User: The target is cellulose synthase operon protein C from Gammaproteobacteria.

Target sequence: MSARQDDSEAVGALGQAYSQRGDRARAVAQFEKALAMAPHSSSRDKWESLLKVNRYWLLIQQGDAALKANNLAQAERFYQQARAVDNTDSYAVLGLGGCGDGAQR

Starting nanobody, numbered sequentially like the target: QVQLQESGGGVVGPGGSLRLACAFSGRTDSLYSIAWFRQTPGEERDFVAAILLSVDIPSYGDFVEGRFTITRDNAKNTVNLQMNFLKPEDTADYYCAAISYSNSGGEYDYWGQGTQVTVSS

Structure prediction before any mutation:
Amino acid sequence: MSARQDDSEAVGALGQAYSQRGDRARAVAQFEKALAMAPHSSSRDKWESLLKVNRYWLLIQQGDAALKANNLAQAERFYQQARAVDNTDSYAVLGLGGCGDGAQR
Amino acid sequence: QVQLQESGGGVVGPGGSLRLACAFSGRTDSLYSIAWFRQTPGEERDFVAAILLSVDIPSYGDFVEGRFTITRDNAKNTVNLQMNFLKPEDTADYYCAAISYSNSGGEYDYWGQGTQVTVSS
């Protein structure tokens, strides 16, 4: 096992710790880094899944913050970007509708 | 769809500085992250740095050791890599790459052509 692969596991573990703390932005940064360092790691599927989830919720959080600031155009952009990450989740659709913002994180 | 163009490579002595730029154009509102990689002949590509465009959070490969800084210039649609205290082992082709919001994997969707950095001994 190369030293790069060992280092990538530590990076992925840090990403998981950030995710557990709710720090979506830092979790995303660490999972992207881990995948970039070791694209063929046995942990690849796990990191890709965690990256997708954290990217989605980061964008939802940004949309929610923009709504609270009454910046509707910006909120719409963030929710649309979240739908591009995961188009099957109802939270981005609810945010775009503006009728019930239950997707707070 | 998205085009990436690197610039700023060149030859510099040890301890010197260079500033690379990655200009991105096309459907740039779809981009989530822009990264720098480097590669020497016969070796695997190394991750150098990345920046998340929505929150401007950078990350760096461990070998960077605080010597490089990645930043975004929204006015020019560029991401810059300031490289200080350059060492001979930093000699490589440097590539910028981008991930779009719709990408579910860890692979980069778009790549530039590369710019050569040479640190002469």
């Amino acid at each position: 096992m190369s030293a790069r692969q060992d280092d990538s596991e530590a990076v992925g573990a840090l990403g998981q710790a950030y995710s557990q703390r709710g720090d979506r932005a830092r979790a995303v940064a660490q999972f992207e880094k881990a995948l970039a360092m070791a694209p063929h790691s046995s942990s690849r599927d796990k990191w890709e899944s965690l990256l997708k989830v954290n990217r989605y919720w980061l964008l939802i959080q940004q949309g929610d913050a923009a709504l609270k600031a009454n910046n509707l155009a910006q909120a719409e952009r963030f929710y649309q970007q979240a739908r591009a990450v995961d188009n099957t989740d109802s939270y981005a659709v609810l945010g775009l509708g503006g009728c019930g913002d239950g997707a707070q994180r | 769809q998205v085009q990436l163009q690197e610039s700023g490579g060149g030859v510099v002595g040890p301890g010197g500085s260079l500033r690379l730029a990655c200009a991105f154009s096309g459907r740039t509102d779809s981009l989530y992250s822009i990264a720098w990689f480097r590669q020497t002949p016969g070796e695997e590509r190394d991750f150098v740095a990345a920046i998340l465009l929505s929150v401007d959070i950078p990350s760096y490969g461990d070998f960077v050791e605080g010597r490089f800084t990645i930043t975004r210039d929204n006015a020019k649609n560029t991401v810059n890599l300031q490289m200080n205290f350059l060492k001979p082992e930093d000699t490589a082709d440097y590539y910028c790459a981008a991930i779009s919001y719709s990408n579910s994997g860890g692979e980069y969707d778009y790549w530039g052509q590369g710019t050569q950095v040479t640190v002469s001994s």

Expert: All structures and binding changes here are computed predictions, not measurements.

User: The first step swaps Tyr101Histidine's place and charge at 107 in the binder, that is, Tyr101His and Glu107Lys. Tyr101 packs against target Leu59, Gln81 and Val85 and hydrogen-bonds to Gln81; Glu107 forms a salt bridge with target Arg44. Do the swaps reduce affinity?

Expert: Yes, predicted affinity falls sharply, so the starting design remains the reference. No reliable binding arrangement emerges. Lysine probably repels Arg44, and histidine may suit the hydrophobic patch poorly.

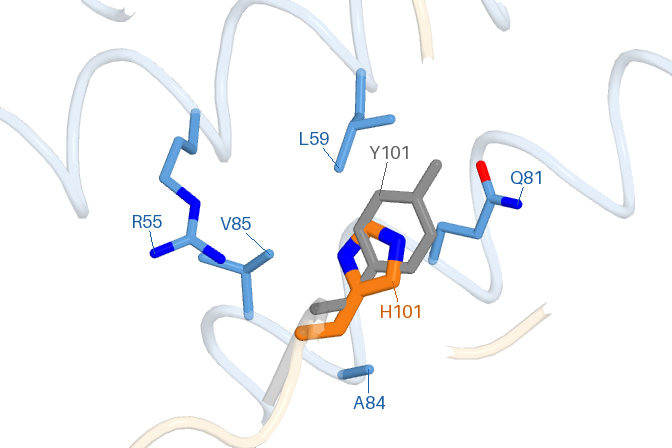
Tyr101His overlaid on the reference near target Leu59, Gln81 and Val85, with the old side chain gray, the new orange and the target blue. These views use one predicted model apiece and draw its polar contacts as dashes; the text follows the consensus of the predictions, so the two can differ.

User: Binder Ser104 grazes target Glu48 and Lys52, and Gly105 grazes Glu48, Leu51 and Arg55. Would Ser104Asn with Gly105Ala improve our hit?

Expert: Yes, a predicted improvement, and the new reference. Asn104 rests against target Lys52 and hydrogen-bonds to Arg55 and the Val85 backbone, while Ala105's backbone bonds to Arg44. Asparagine's longer reach may help, as may alanine stiffening the loop.

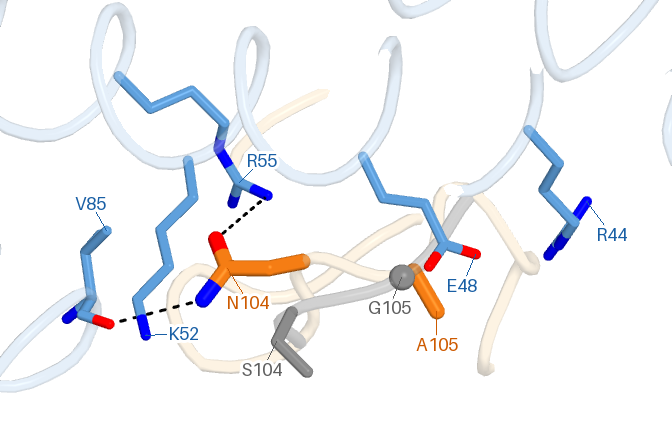
Ser104Asn and Gly105Ala near target Arg44, Lys52, Arg55 and Val85.

User: Binder Ser33 hydrogen-bonds to target Glu32, and Asn103's backbone to Arg55. True or false: Ser33Lys with Asn103Arg would outperform the reference.

Expert: False, it is predicted to underperform badly, with no dependable fit. Lysine could pair with Glu32 but may be too long here, and Arg103 adds positive charge near target Arg55.

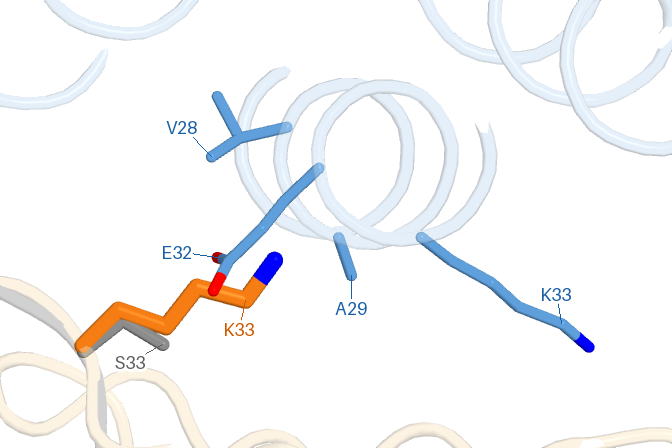
Ser33Lys overlaid on the reference near target Glu32 and Lys33.

User: Binder Ile57 lies against target Ala25, and Ser102 skims Ala84. Do Ile57Leu and Ser102Asp reduce affinity?

Expert: Yes, modelled affinity decreases. Leu57 adds target Arg26, and Asp102 still only skims Ala84. Binder Tyr32 gains Leu59, but the binder loses packing on Ala29 and Glu32 and a backbone bond to Arg55, suggesting a less favorable seating.

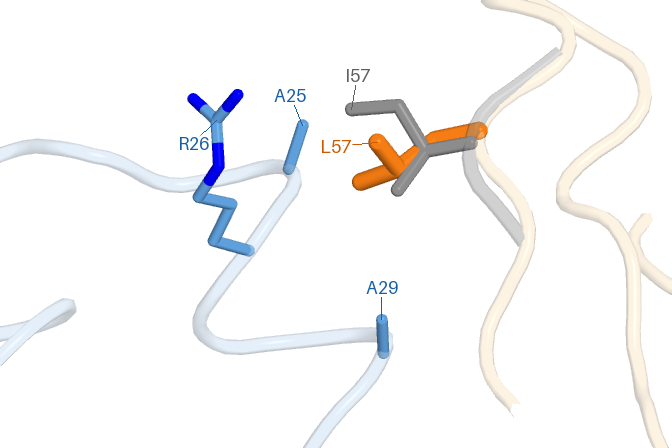
Ile57Leu beside target Ala25, Arg26 and Ala29.

User: Binder Leu52 covers target Val28 and Ala29, while Asn104 engages Lys52, Arg55 and Val85. Would Leu52Phe with Asn104Ser improve on the reference?

Expert: No, a large predicted setback, leaving no credible complex. The ring may crowd the target helix, and serine probably gives up asparagine's hydrogen bonds.

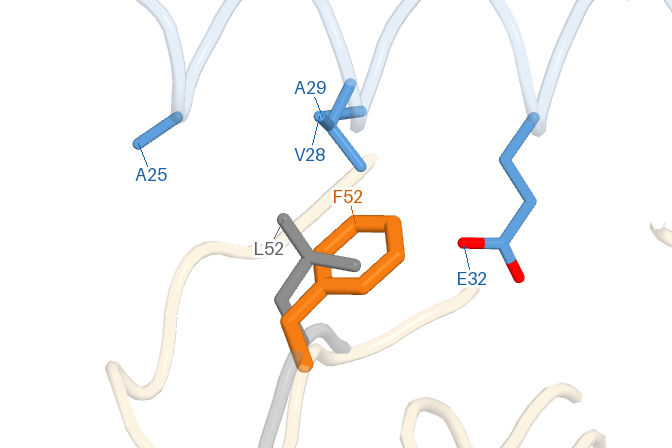
Leu52Phe overlaid on the reference near target Val28 and Ala29.

User: Binder Ser33 and Tyr108 both hydrogen-bond to target Glu32, and Tyr108 also leans on it. True or false: Ser33Arg with Tyr108Phe would outperform the reference.

Expert: False, it is expected to do far worse, and its placement is uncertain. Phenylalanine lacks the bonding hydroxyl, and another long residue at 33 again suggests limited room, despite the complementary charge.

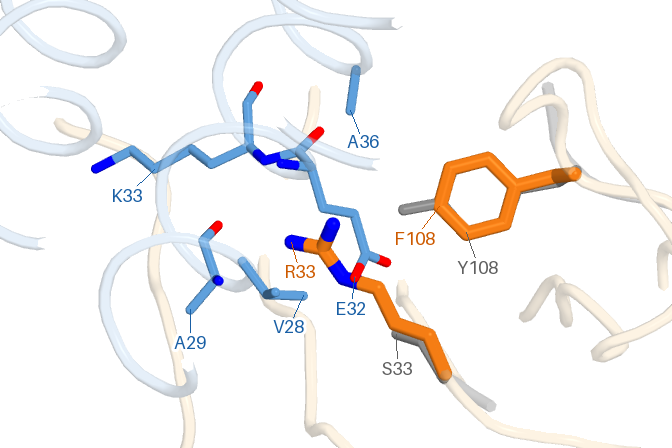
Ser33Arg and Tyr108Phe overlaid on the reference near target Glu32 and Ala36.

User: Binder Leu52 sits on target Val28 and Ala29; Tyr101 packs against Leu59 and Gln81, bonding to Gln81 and, through its backbone, Arg55. Do Leu52Ile and Tyr101His reduce affinity?

Expert: Yes, computed affinity drops steeply, with no trustworthy binding geometry. Histidine is again suspect, but isoleucine's branching next to the backbone could also spoil the fit.

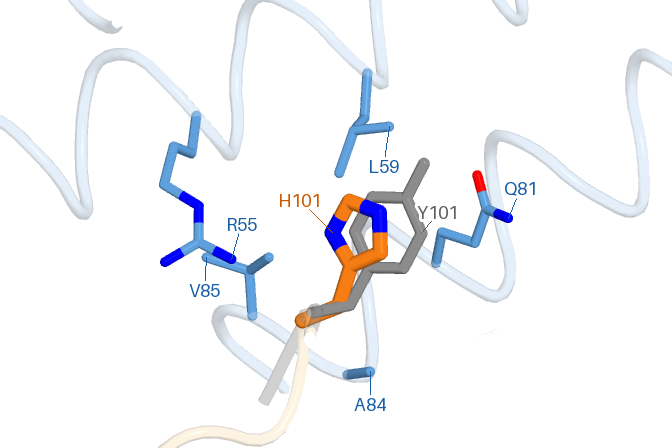
Tyr101His overlaid on the reference near target Arg55, Leu59 and Gln81.

User: Binder Tyr32 presses against target Val28 and Arg55, and Asn103's backbone bonds to Arg55. Would Tyr32Ser with Asn103Ser improve our hit?

Expert: Yes, a predicted improvement, which becomes the reference. Ser32 hydrogen-bonds to target Glu32, while Ser103 only brushes Arg55. Binder Leu52 shifts from Ala29 to Ala25 and Tyr101 settles against Arg55, though Ser54's bond to Gln62 and Ile99's packing on Glu32 disappear. Removing the ring may let the loops reseat.

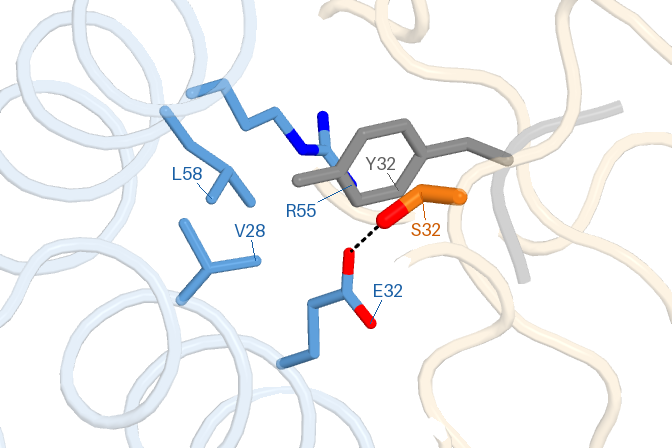
Tyr32Ser beside target Val28, Glu32 and Arg55.

User: Binder Leu52 now covers target Ala25 and Val28, and Val55 grazes Ala25 and Gln62. True or false: Leu52Ile with Val55Ile would outperform the reference.

Expert: False, it is predicted to underperform by a wide margin. Ile52 contacts target Val28 and Ala29, and Ile55 takes over Ala25. These contacts hardly explain the loss, though leucine's exact shape may matter.

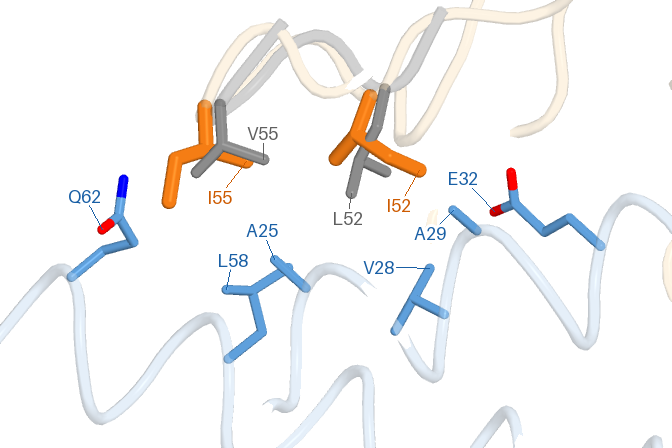
Leu52Ile and Val55Ile near target Ala25, Val28 and Ala29.

User: With binder Leu52 on target Ala25 and Val28, and Ser103 brushing Arg55, do Leu52Arg and Ser103Asn reduce affinity?

Expert: Yes, expected affinity falls heavily, and no convincing complex forms. Asn103 is tolerated in earlier references, so the likelier cause is arginine's charge on a hydrophobic patch.

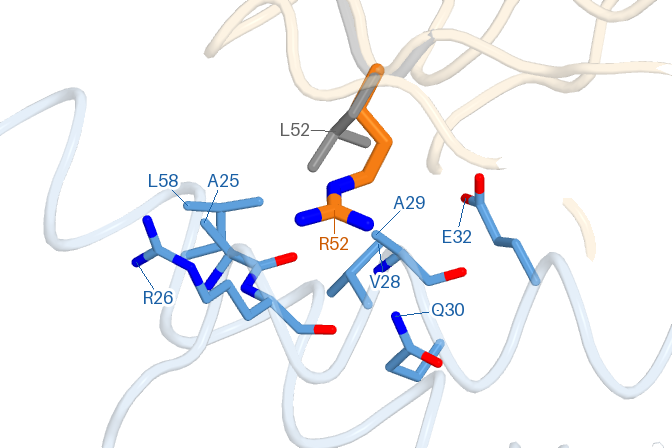
Leu52Arg overlaid on the reference near target Ala25, Val28 and Ala29.

User: Binder Ser54 lightly touches target Leu58 and Gln62; Tyr101 rests on Arg55 and Leu59, with a backbone bond to Arg55. Would Ser54Ile with Tyr101Leu improve on the reference?

Expert: Yes, a predicted improvement, and both swaps carry forward. Ile54 nestles against target Leu58, Leu59 and Gln62. Leu101 keeps the backbone bond and covers Leu59, Gln81 and Val85, while binder Ser32 gains a bond to Arg55. Burying more hydrophobic surface probably helps.

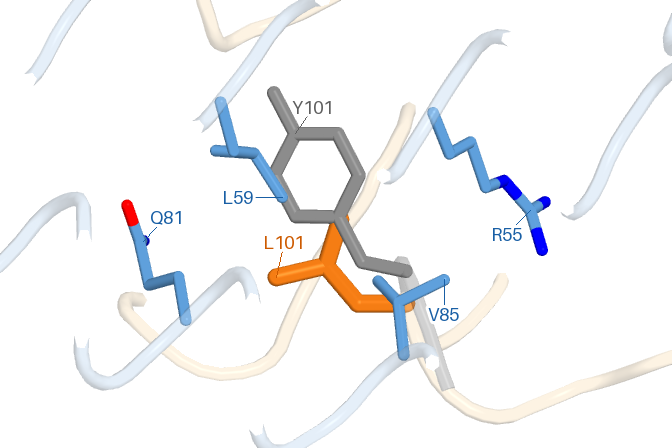
Tyr101Leu among target Arg55, Leu59, Gln81 and Val85.

User: Binder Leu101 has those contacts, and Tyr108 now merely skims target Ala36. True or false: Leu101Tyr with Tyr108Arg would outperform the reference.

Expert: False, a predicted tie, so the reference stays. Tyr101 lies against target Arg55, Leu59 and Val85, and Arg108 remains peripheral. Binder Ile54 gains Phe78, while Ser32 loses its Arg55 bond. Tyrosine seems to serve about as well as leucine, pointing to Ile54 for the previous gain.

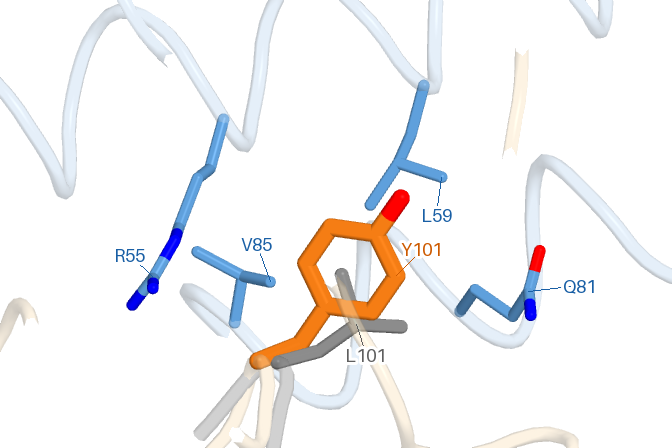
Leu101Tyr among target Arg55, Leu59, Gln81 and Val85.

User: Binder Ser32 hydrogen-bonds to target Glu32 and Arg55, and Leu101 covers Leu59, Gln81 and Val85. Do Ser32Ala and Leu101Tyr reduce affinity?

Expert: Yes, modelled affinity decreases. Ala32 only grazes target Arg55, and binder Ser103 loses a backbone bond there, although Tyr101 preserves the packing and Ile54 and Ala105 add some. Since Tyr101 features in the preceding tie, the missing serine hydroxyl is the likelier cause.

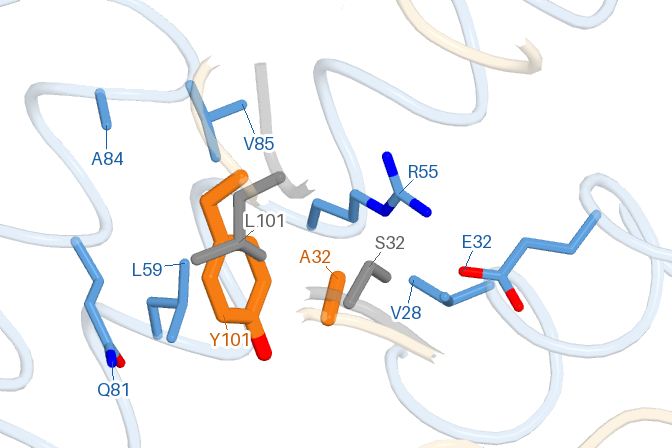
Leu101Tyr and Ser32Ala near target Glu32, Arg55 and Leu59.

User: Binder Ile34 has no consistent target contact, while Leu101 sits on target Leu59, Gln81 and Val85. Would Ile34Val with Leu101Tyr improve our hit?

Expert: No, the prediction is a lateral change. Val34 stays out of the interface, and Tyr101 rests on target Arg55 and Leu59. New binder packing on Phe78 and Glu48 may offset lost bonds to Arg55 and Ile54's lost Leu59 contact.

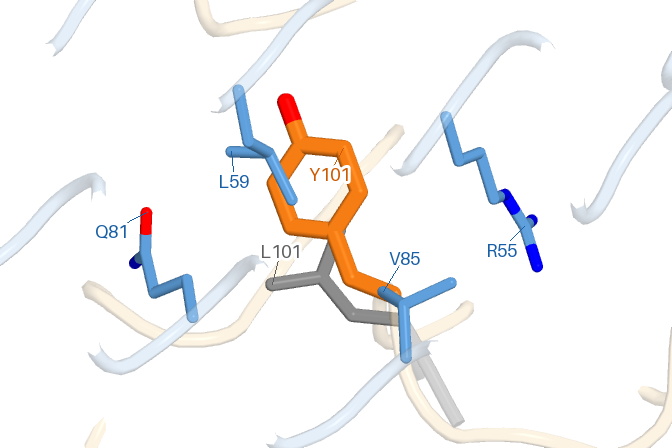
Leu101Tyr beside target Arg55 and Leu59.

User: Binder Glu107 pairs with target Arg44, and Leu101 occupies the Leu59 patch. True or false: Leu101Tyr with Glu107Ser would outperform the reference.

Expert: False, the two are expected to tie. Tyr101 again meets target Arg55 and Leu59. Ser107 scarcely reaches Arg44, and binder Asp62 loses its salt bridge to target Lys33. Both bridges seem dispensable here, perhaps because water competes for these charges.

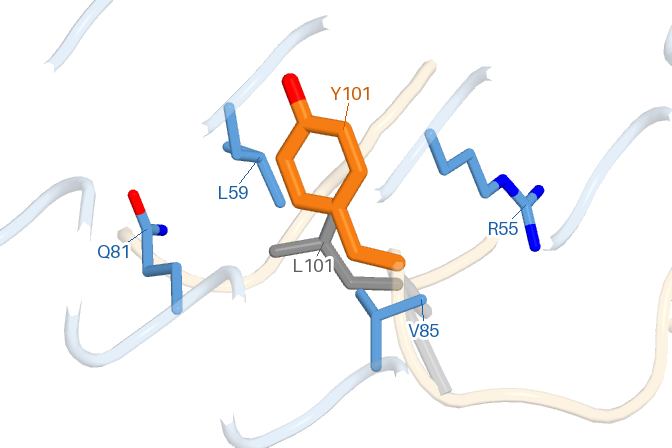
Leu101Tyr near target Arg55, Leu59 and Val85.

User: Binder Ile54 contacts target Leu58, Leu59 and Gln62, and Leu101 contacts Leu59, Gln81 and Val85. Do Ile54Ser and Leu101Arg reduce affinity?

Expert: Yes, computed affinity decreases. Ser54 only brushes target Leu58 and Gln62. Arg101 keeps Leu59 and hydrogen-bonds to Gln81 but leaves Val85, and the binder's Ser32 bond to Arg55 and Asp62 bridge to Lys33 disappear. Reduced hydrophobic coverage probably outweighs the new bond.

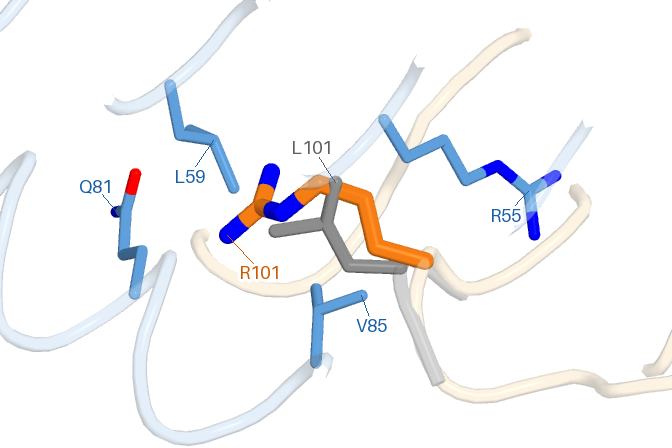
Leu101Arg among target Arg55, Leu59, Gln81 and Val85.

User: Binder Val55 leans on target Gln62, and Tyr108 skims Ala36. Would Val55Phe with Tyr108Phe improve on the reference?

Expert: No, a predicted lateral change. Phe55 adds target Ala25, and Phe108 stays marginal. Binder Ser32, Ile54 and Asp62 lose contacts with Arg55, Leu59 and Lys33 respectively, perhaps cancelling the added packing.

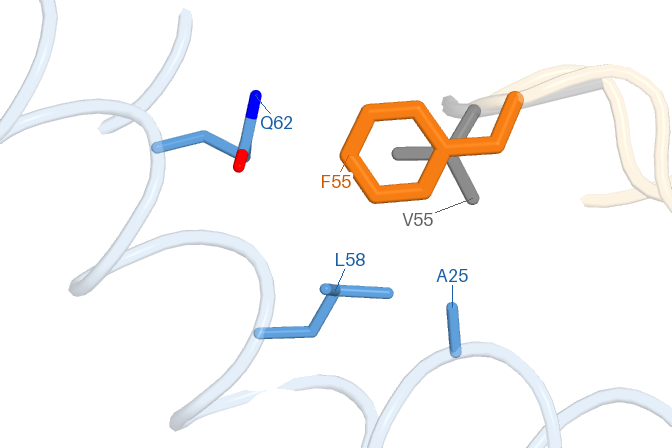
Val55Phe beside target Ala25, Leu58 and Gln62.

User: Binder Ser102 grazes target Ala84, and Ala105 grazes Leu35, Arg44 and Glu48. True or false: Ser102Thr with Ala105Lys would outperform the reference.

Expert: False, they are predicted to tie. Thr102 packs against target Ala84, and Lys105 lies along Glu48 with a backbone bond to Arg44, but binder Leu101 loses Val85. These peripheral gains seem to add little overall.

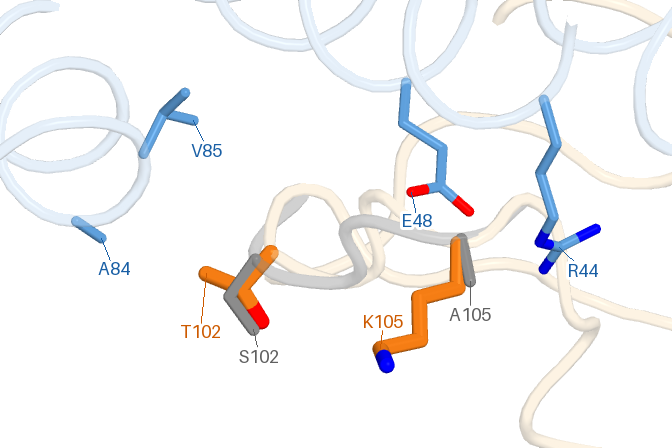
Ala105Lys and Ser102Thr near target Arg44, Glu48 and Ala84.

User: Which design is best overall?

Expert: The one carrying Tyr32Ser, Ser54Ile, Tyr101Leu, Asn103Ser, Ser104Asn and Gly105Ala. It is predicted to bind far better than the start, with a confidently modelled interface.

Final sequence: QVQLQESGGGVVGPGGSLRLACAFSGRTDSLSSIAWFRQTPGEERDFVAAILLIVDIPSYGDFVEGRFTITRDNAKNTVNLQMNFLKPEDTADYYCAAISLSSNAGEYDYWGQGTQVTVSS

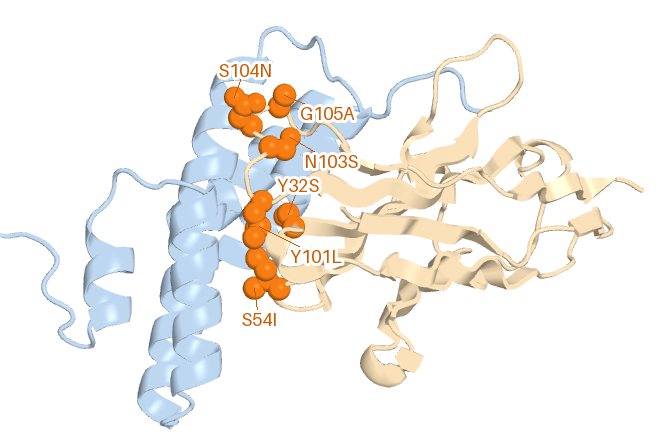
The final complex, with the target pale blue, the binder pale orange and the changed side chains as orange spheres.

User: What does this target want from a binder?

Expert: The predictions favor hydrophobic packing around a small polar center, though paired swaps make individual credit uncertain. They favor binder Leu52 on target Ala25 and Val28, Ile54 on Leu58, Leu59 and Gln62, and leucine or tyrosine at 101 over Leu59. Binder Ile57 covers target Ala25 and Arg26, while framework Phe37 and Phe47 meet Ala36.

At the center, they favor serines at binder 32 and 33 bonding to target Glu32, with Ser32 and the backbones of 101 and 103 holding Arg55. Asn104 with Ala105 helps when introduced, though neither remains a main contact. In the final background, binder 55, 102, 105 and 108 tolerate variation, as does serine at 107.

The predictions argue against replacing binder Leu52, long basic residues at 33, histidine at 101, stripping the hydroxyl from Ser32, and positive charge facing target Arg44 from position 107.